Client: The target is a prenyltransferase from Pseudomonadota: MPTPSTNDLPLAVDLDGTLIRTDVFARQLLSFVAREPWRVPQLLVWFARGRAYVKARLAGYAPDPATLPYDERVLAWLQAERARGRTIVLASASDRRAVEAVAAHVGVFDAVFASDGRTNLKARRKAEALKAAFPQGFVYAGNESADLAVWEAAAGVVLVNCDPALARKCRSRFAIECSFPR

My starting design is a 71-residue minibinder: SRARRRAFRRLRRVMRLILKYILANPDDDENDKFYISLILFAYDAVNAGASADDVERAVRRRYRDHVRARQ

Predicted structure:
């Protein structure tokens, strides 16, 4: 039975630290505290409800997607993969509204997987969602140790801005499609 | 008032440090309980008049102890 090339499988791309060189949630939190520091007690109440809830409550503090520091190497790569006809999805633990705005701005994504007010789409939950959507397999692009749970479920790995120790660990464990080092 | 503005500036500064820790670590219940306690500590200390330097030092100590305990 022939084995299809992993380079033809759907490509799932993380947002924070991968597609962009910053973290949307960090920017939302900093903006909230900068603008309304007297509401820090309310932030505590929201954190008690879980991070997905906090992310949903802070959706209105997201920066304009046009102003985000996109990794130009990753953008160019995604444009080339789209030109080859590859399915590309944006898969992020950030709130769905922010992720959809980024996907619309960039224009290369066929679908979005994101957190809602009840589910924080990170690690195992992200891996489960991607496996359900792509039972034939998928390739995942990520940047940090939290992405190991998704990489373990993926058929191929793309490393973006990983520290050298994580990159060596991934090269010893996974099939690496490509890398974008710091 | 001037005192209130000063407290808010101190709180913003300390919160930047705490948010850095939140974002550097895995999302789990024990870490979230710790971060809630850390934010509450910082809020109370700033409102009691503690300097940003003193609160940040205490926050860093509490964070280090938390990370060590999770080993």
């Amino acid at each position: 039975m022939p084995t299809p090339s992993t380079n033809d499988l759907p490509l799932a791309v993380d947002l924070d630290g991968t597609l962009i060189r910053t973290d949307v949630f960090a920017r939302q939190l900093l903006s909230f505290v900068a603008r309304e520091p007297w509401r820090v007690p309310q932030l505590l109440v929201w954190f008690a409800r879980g991070r997905a809830y906090v992310k949903a409550r802070l959706a209105g503090y997201a920066p304009d997607p046009a102003t985000l520091p996109y990794d130009e190497r990753v953008l160019a790569w995604l444009q080339a993969e789209r030109a080859r006809g590859r399915t590309i999805v944006l898969a992020s633990a950030s709130d769905r509204r922010a992720v959809e705005a980024v996907a619309a701005h960039v224009g290369v994504f066929d679908a979005v997987f994101a957190s809602d007010g009840r589910t924080n789409l990170k690690a195992r939950r992200k891996a489960e969602a991607l496996k359900a959507a792509f039972p034939q397999g998928f390739v995942y692009a990520g940047n940090e140790s939290a992405d190991l749970a998704v990489w373990e479920a993926a058929a191929g790995v793309v490393l973006v801005n990983c520290d050298p120790a994580l990159a060596r660990k991934c090269r010893s464990r996974f099939a690496i499609e490509c890398s974008f080092p710091r | 008032s001037r005192a209130r503005r000063r407290a808010f500036r101190r709180l913003r500064r300390v919160m930047r440090l705490i948010l850095k820790y939140i974002l550097a670590n895995p999302d789990d219940d024990e870490n979230d309980k710790f971060y809630i306690s850390l934010i509450l500590f910082a809020y109370d200390a700033v409102n009691a008049g503690a300097s940003a330097d003193d609160v940040e030092r205490a926050v860093r100590r509490r964070y280090r102890d938390h990370v060590r305990a999770r080993q």

How does it sit on the target?

Consultant: The prediction cannot place it reliably, so there are no starting contacts to describe. Every structure and every effect on binding here is computed from a model of the interface, not measured.

Client: Is binding worse or better with Phe8→Gln and Leu19→Phe, both in the binder's first helix?

Consultant: Neither; predicted binding is about the same. In this candidate Gln8 rests against the target's Pro37, and Phe19 against its Leu29, Leu30, Val33 and Leu43. Those contacts bring no clear advantage, so the starting design remains the parent sequence, the one each candidate is built on and compared with.

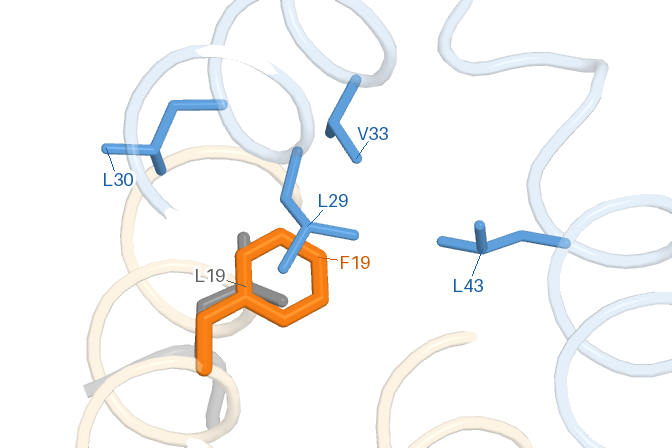
Leu19→Phe, with the old side chain in gray, the new one in orange, and target residues Leu29, Leu30, Val33 and Leu43 in blue. Here and below, any dashes link polar atoms that lie close in one sampled model; the text counts only contacts that most of the models share.

Client: How would Asp27→Gly, in the binder's loop, change engagement with the target?

Consultant: It is predicted to weaken engagement. Neither version has a dependable placement, so contacts cannot explain why. Glycine removes a negative charge and loosens the backbone, and either might matter.

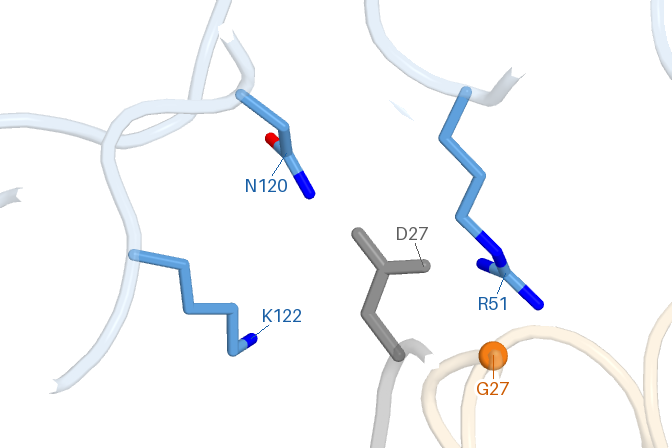
Asp27→Gly, shown with the target's Arg51, Asn120 and Lys122.

Client: Do Phe8→Tyr and Tyr35→Ile together bring a gain in affinity?

Consultant: Yes, predicted affinity improves greatly, and this becomes the parent sequence. The binder now has a defined position: Tyr8 in its first helix lies against the target's Pro37 and Trp38, while Ile35 in its second helix meets the target's Phe47. Aromatic rings stack well on proline, and isoleucine is a good nonpolar partner for phenylalanine, but this candidate cannot divide the credit between them.

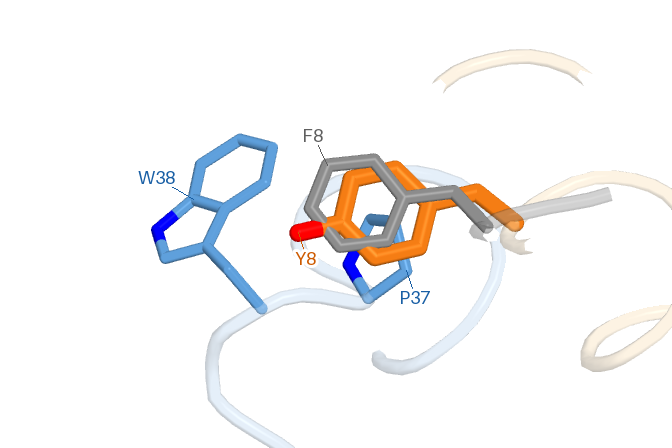
Phe8→Tyr beside the target's Pro37 and Trp38.

Client: Does Tyr43→Trp, in the binder's second helix, weaken binding?

Consultant: No, it strengthens modelled binding and is carried forward. Tyrosine touches the target's Val40 and Pro41; tryptophan keeps both and also reaches its Trp38. The larger ring probably covers more of this hydrophobic patch, outweighing a lost contact between binder Ile22 and target Phe25.

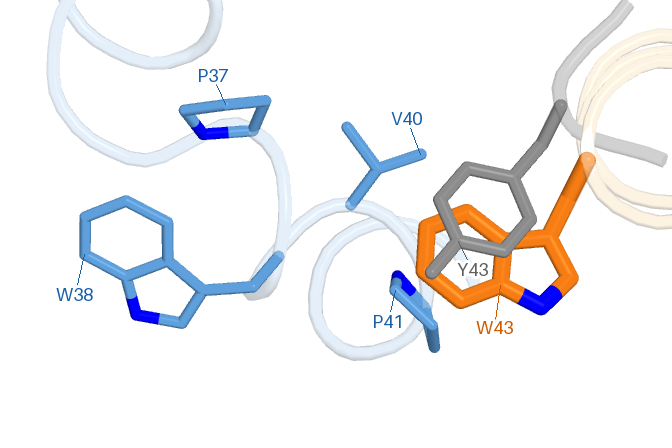
Tyr43→Trp with target residues Pro37, Trp38, Val40 and Pro41.

Client: Is binding worse or better with Ile35→Phe in the binder?

Consultant: Far worse, by prediction. Isoleucine sits against the target's Phe47, whereas phenylalanine gives that up and only grazes its Arg51. Binder Asp27 also loses its hydrogen bond to target Asn120. The ring may be too bulky for the space isoleucine fills.

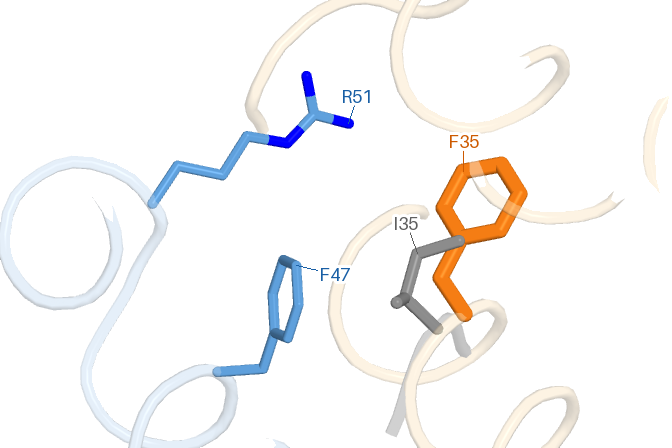
Ile35→Phe with the target's Phe47 and Arg51.

Client: How would Ile35→Glu change engagement instead?

Consultant: It weakens predicted engagement. Glu35 forms a salt bridge with the target's Arg51, as does binder Asp27, but the packing against target Phe47 disappears. Charge pairing apparently does not repay that loss, so Ile35 stays.

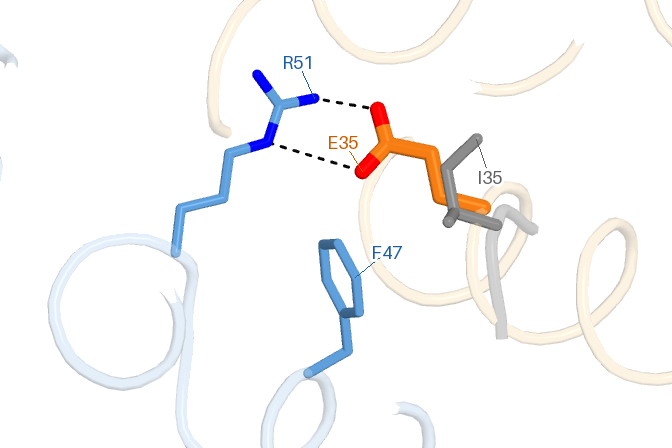
Ile35→Glu with the target's Phe47 and Arg51.

Client: Is Asn25→Leu, in the binder's loop, a gain-of-affinity substitution?

Consultant: Yes, computed affinity improves, and Leu25 joins the parent sequence. Both residues hydrogen-bond to the target's Arg51 through their backbone, so the contacts do not explain the gain. Leucine might favor a useful loop shape.

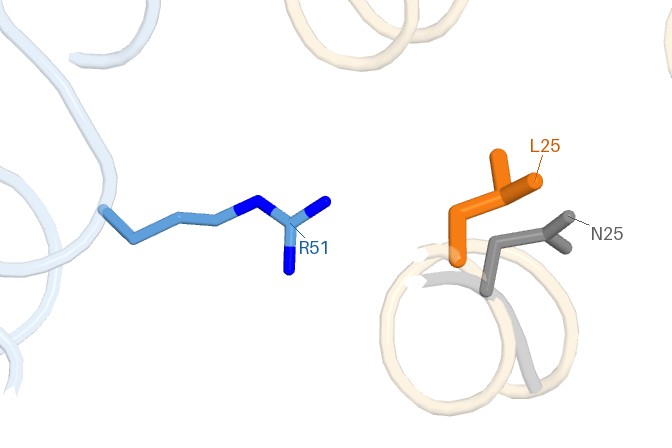
Asn25→Leu near the target's Arg51.

Client: Does Leu25→Glu at that same position weaken binding?

Consultant: Yes, it is expected to. Position 25 keeps its backbone hydrogen bond to target Arg51, but the neighboring binder residue, Pro26, loses its own. This suggests that loop geometry matters more here than offering the arginine an opposite charge.

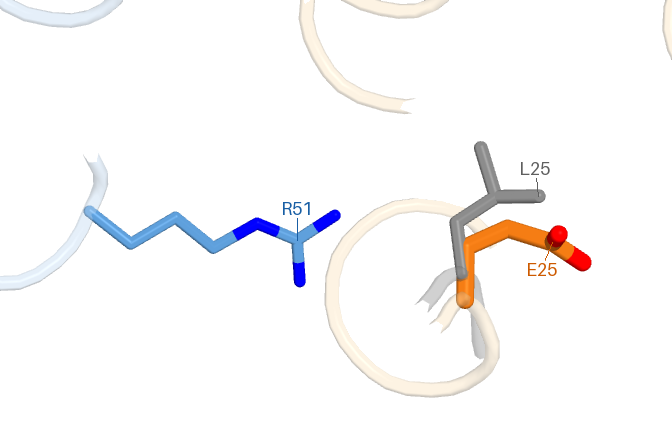
Leu25→Glu near the target's Arg51.

Client: Back in the binder's first helix, is binding worse or better with Tyr8→Arg?

Consultant: Predicted binding is much worse. Tyrosine lies against the target's Pro37 and Trp38, and with arginine the binder can no longer be placed with confidence. A flexible, charged chain is probably a poor replacement for a flat ring on that surface.

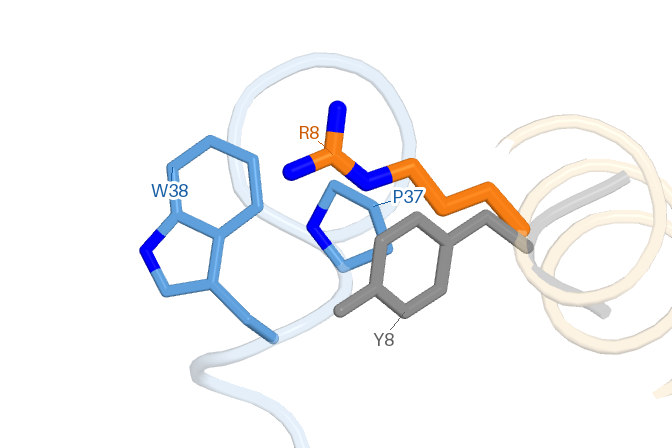
Tyr8→Arg, laid onto the parent sequence's pose, with target residues Pro37 and Trp38.

Client: And how would Tyr8→Lys change engagement?

Consultant: It sharply weakens modelled engagement. Again, tyrosine's packing gives way to an uncertain placement. Both results suggest that the target's Pro37 and Trp38 are poorly served by a long, positive side chain, and Tyr8 stays.

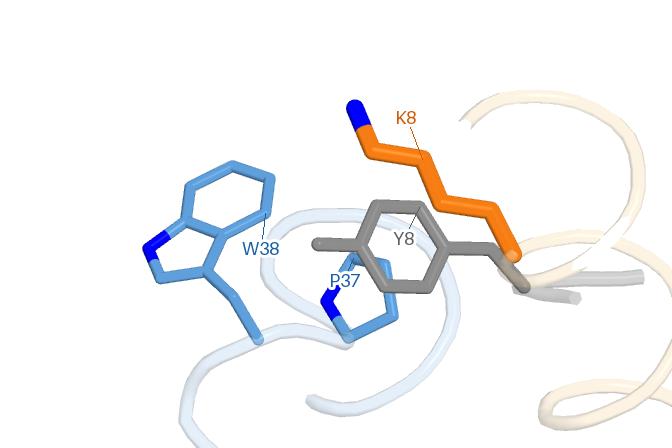
Tyr8→Lys with target residues Pro37 and Trp38.

Client: Does Leu19→Ile, further along that binder helix, raise affinity?

Consultant: Yes, predicted affinity rises by a large margin, making this the parent sequence. Both side chains touch the target's Ala26, Leu29 and Leu30, and the differences appear elsewhere. Binder Ile22 now meets target Leu29, binder Leu23 meets target Ala26, and binder Ile39 meets target Leu43. Branching closer to the backbone may let both binder helices settle more snugly.

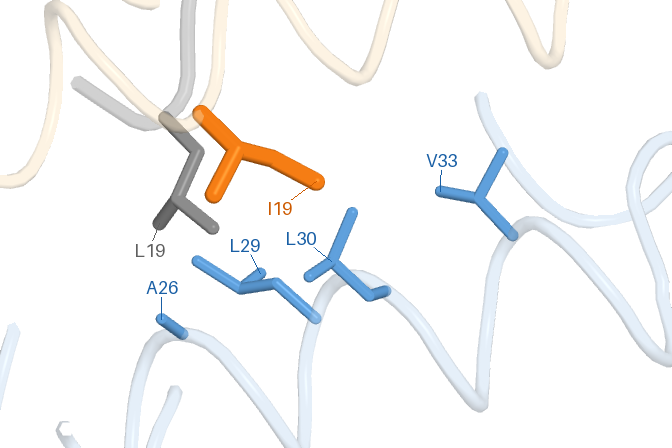
Leu19→Ile among the target's Ala26, Leu29, Leu30 and Val33.

Client: Does Arg12→Phe, also in the binder's first helix, weaken binding?

Consultant: No, computed binding looks essentially unaffected. Arginine lies along the target's Val33, Ala34 and Pro37 and hydrogen-bonds to the backbone of that alanine. Phenylalanine touches the target's Leu30, Val33 and Ala34 without the hydrogen bond. The trade seems about even, and the parent sequence keeps Arg12.

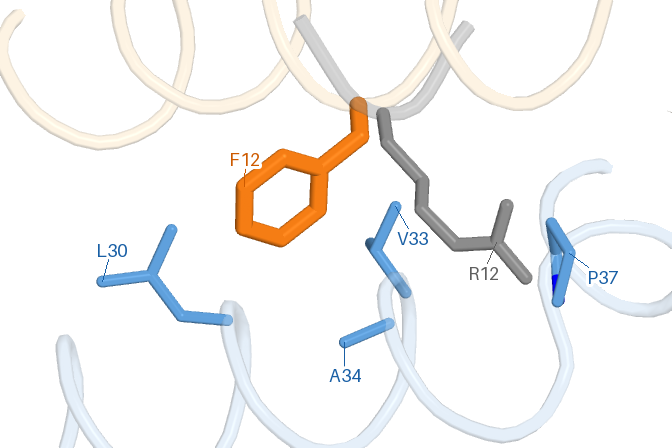
Arg12→Phe with the target's Leu30, Val33, Ala34 and Pro37.

Client: Is binding worse or better with Met15→Ile in the binder's first helix plus Leu25→Phe in its loop?

Consultant: Far worse in the prediction. Position 15 still touches target Val33, and position 25 keeps its backbone bond to target Arg51. However, binder Tyr8 loses the target's Trp38, and binder Leu11 loses the target's Pro37 and Val40. The early part of the helix may be displaced, though neither substitution can be blamed alone.

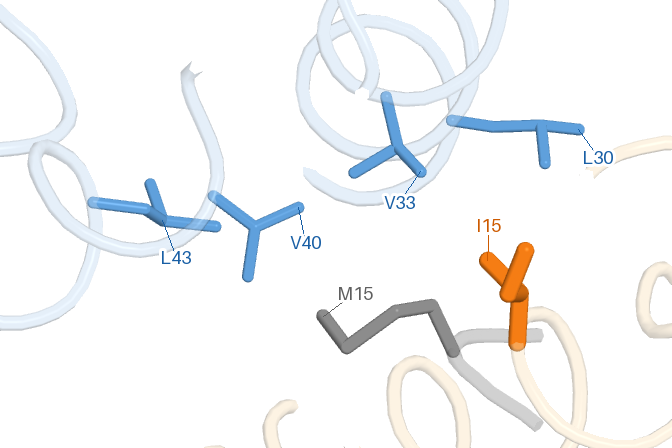
Met15→Ile with target residues Leu30, Val33, Val40 and Leu43.

Client: How would Arg12→Trp with Leu23→Phe, both in the binder's first helix, change engagement?

Consultant: They greatly weaken predicted engagement. Trp12 keeps the target's Val33 and Ala34 but loses its Pro37 and the backbone hydrogen bond. Phe23 retains leucine's contacts with target Asp23, Phe25 and Ala26 and adds Leu29.

Meanwhile, binder Ile22 comes away from target Phe25 and Leu29, and binder Leu25 loses its bond to target Arg51, although binder Asp27 gains a salt bridge there. The larger rings may crowd their neighbors, but their separate effects are unknown.

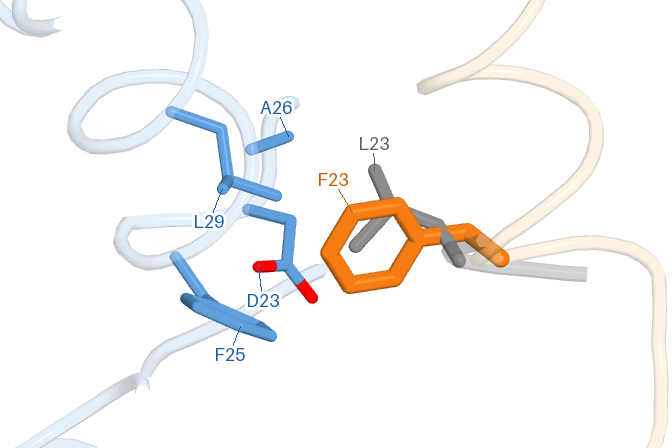
Leu23→Phe with the target's Asp23, Phe25, Ala26 and Leu29.

Client: Is the binder's Leu23→His a gain-of-affinity substitution?

Consultant: No, it reduces expected affinity. Histidine hydrogen-bonds to the target's Asp23 but gives up leucine's packing there and on target Phe25 and Ala26. Binder Ile22 also loses target Phe25 and Leu29, and binder Ile39 loses target Leu43. The polar bond seems to be worth less than the packing it replaces.

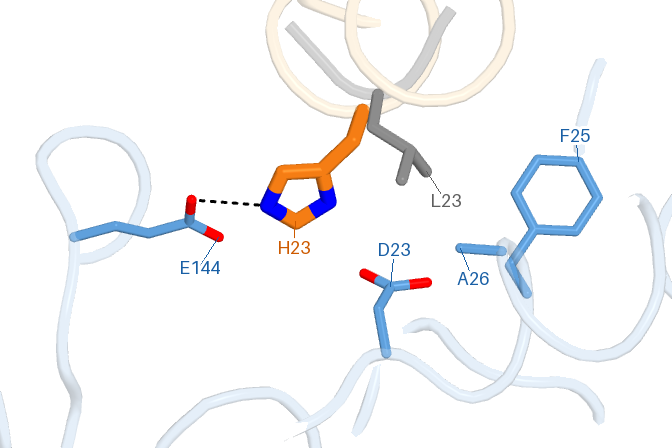
Leu23→His with the target's Asp23, Phe25, Ala26 and Glu144.

Client: Which candidate comes out best overall?

Consultant: The one carrying Phe8→Tyr, Leu19→Ile, Asn25→Leu, Tyr35→Ile and Tyr43→Trp. It is predicted to bind far better than the starting design, with a confidently modelled interface.

Its sequence is: SRARRRAYRRLRRVMRLIIKYILALPDDDENDKFIISLILFAWDAVNAGASADDVERAVRRRYRDHVRARQ

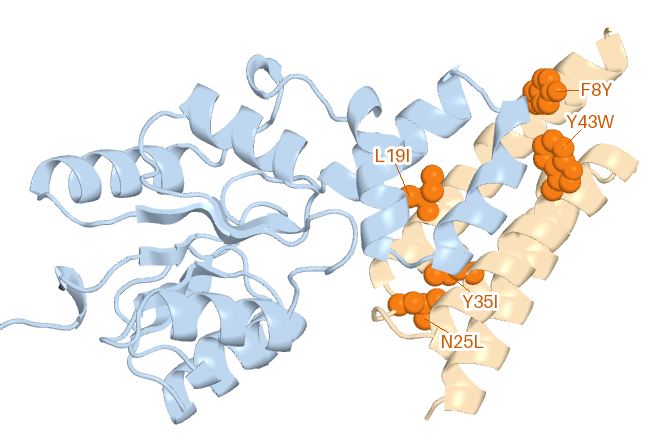
The whole final complex, with the target in pale blue, the binder in pale orange, and side chains that differ from the start as orange spheres.

Client: So what does this target want from a binder?

Consultant: The predictions favor closely fitted nonpolar side chains against its hydrophobic helical surface. On the binder's first helix, that means tyrosine at 8 for the target's Pro37 and Trp38, Leu11 and Met15 alongside, and Ile19, Ile22 and Leu23 over the patch formed by target Phe25, Ala26, Leu29 and Leu30. Binder position 12 accepts arginine or phenylalanine.

On the second helix, they favor a compact isoleucine at 35 against target Phe47 and a broad tryptophan at 43 against target Trp38, Val40 and Pro41. Between them, binder Ile36, Ile39 and Leu40 gather around target Leu44.

The polar contacts center on the target's Arg51, which bonds to the binder's backbone at 22, 25 and 26 and pairs with binder Asp32. In the loop, the predictions prefer leucine at 25 and aspartate at 27, which hydrogen-bonds to target Asn120.

They disfavor arginine or lysine at binder position 8, phenylalanine or glutamate at 35, glutamate at 25, glycine at 27 and histidine at 23. In these candidates, a new salt bridge or hydrogen bond does not make up for lost hydrophobic packing in predicted binding.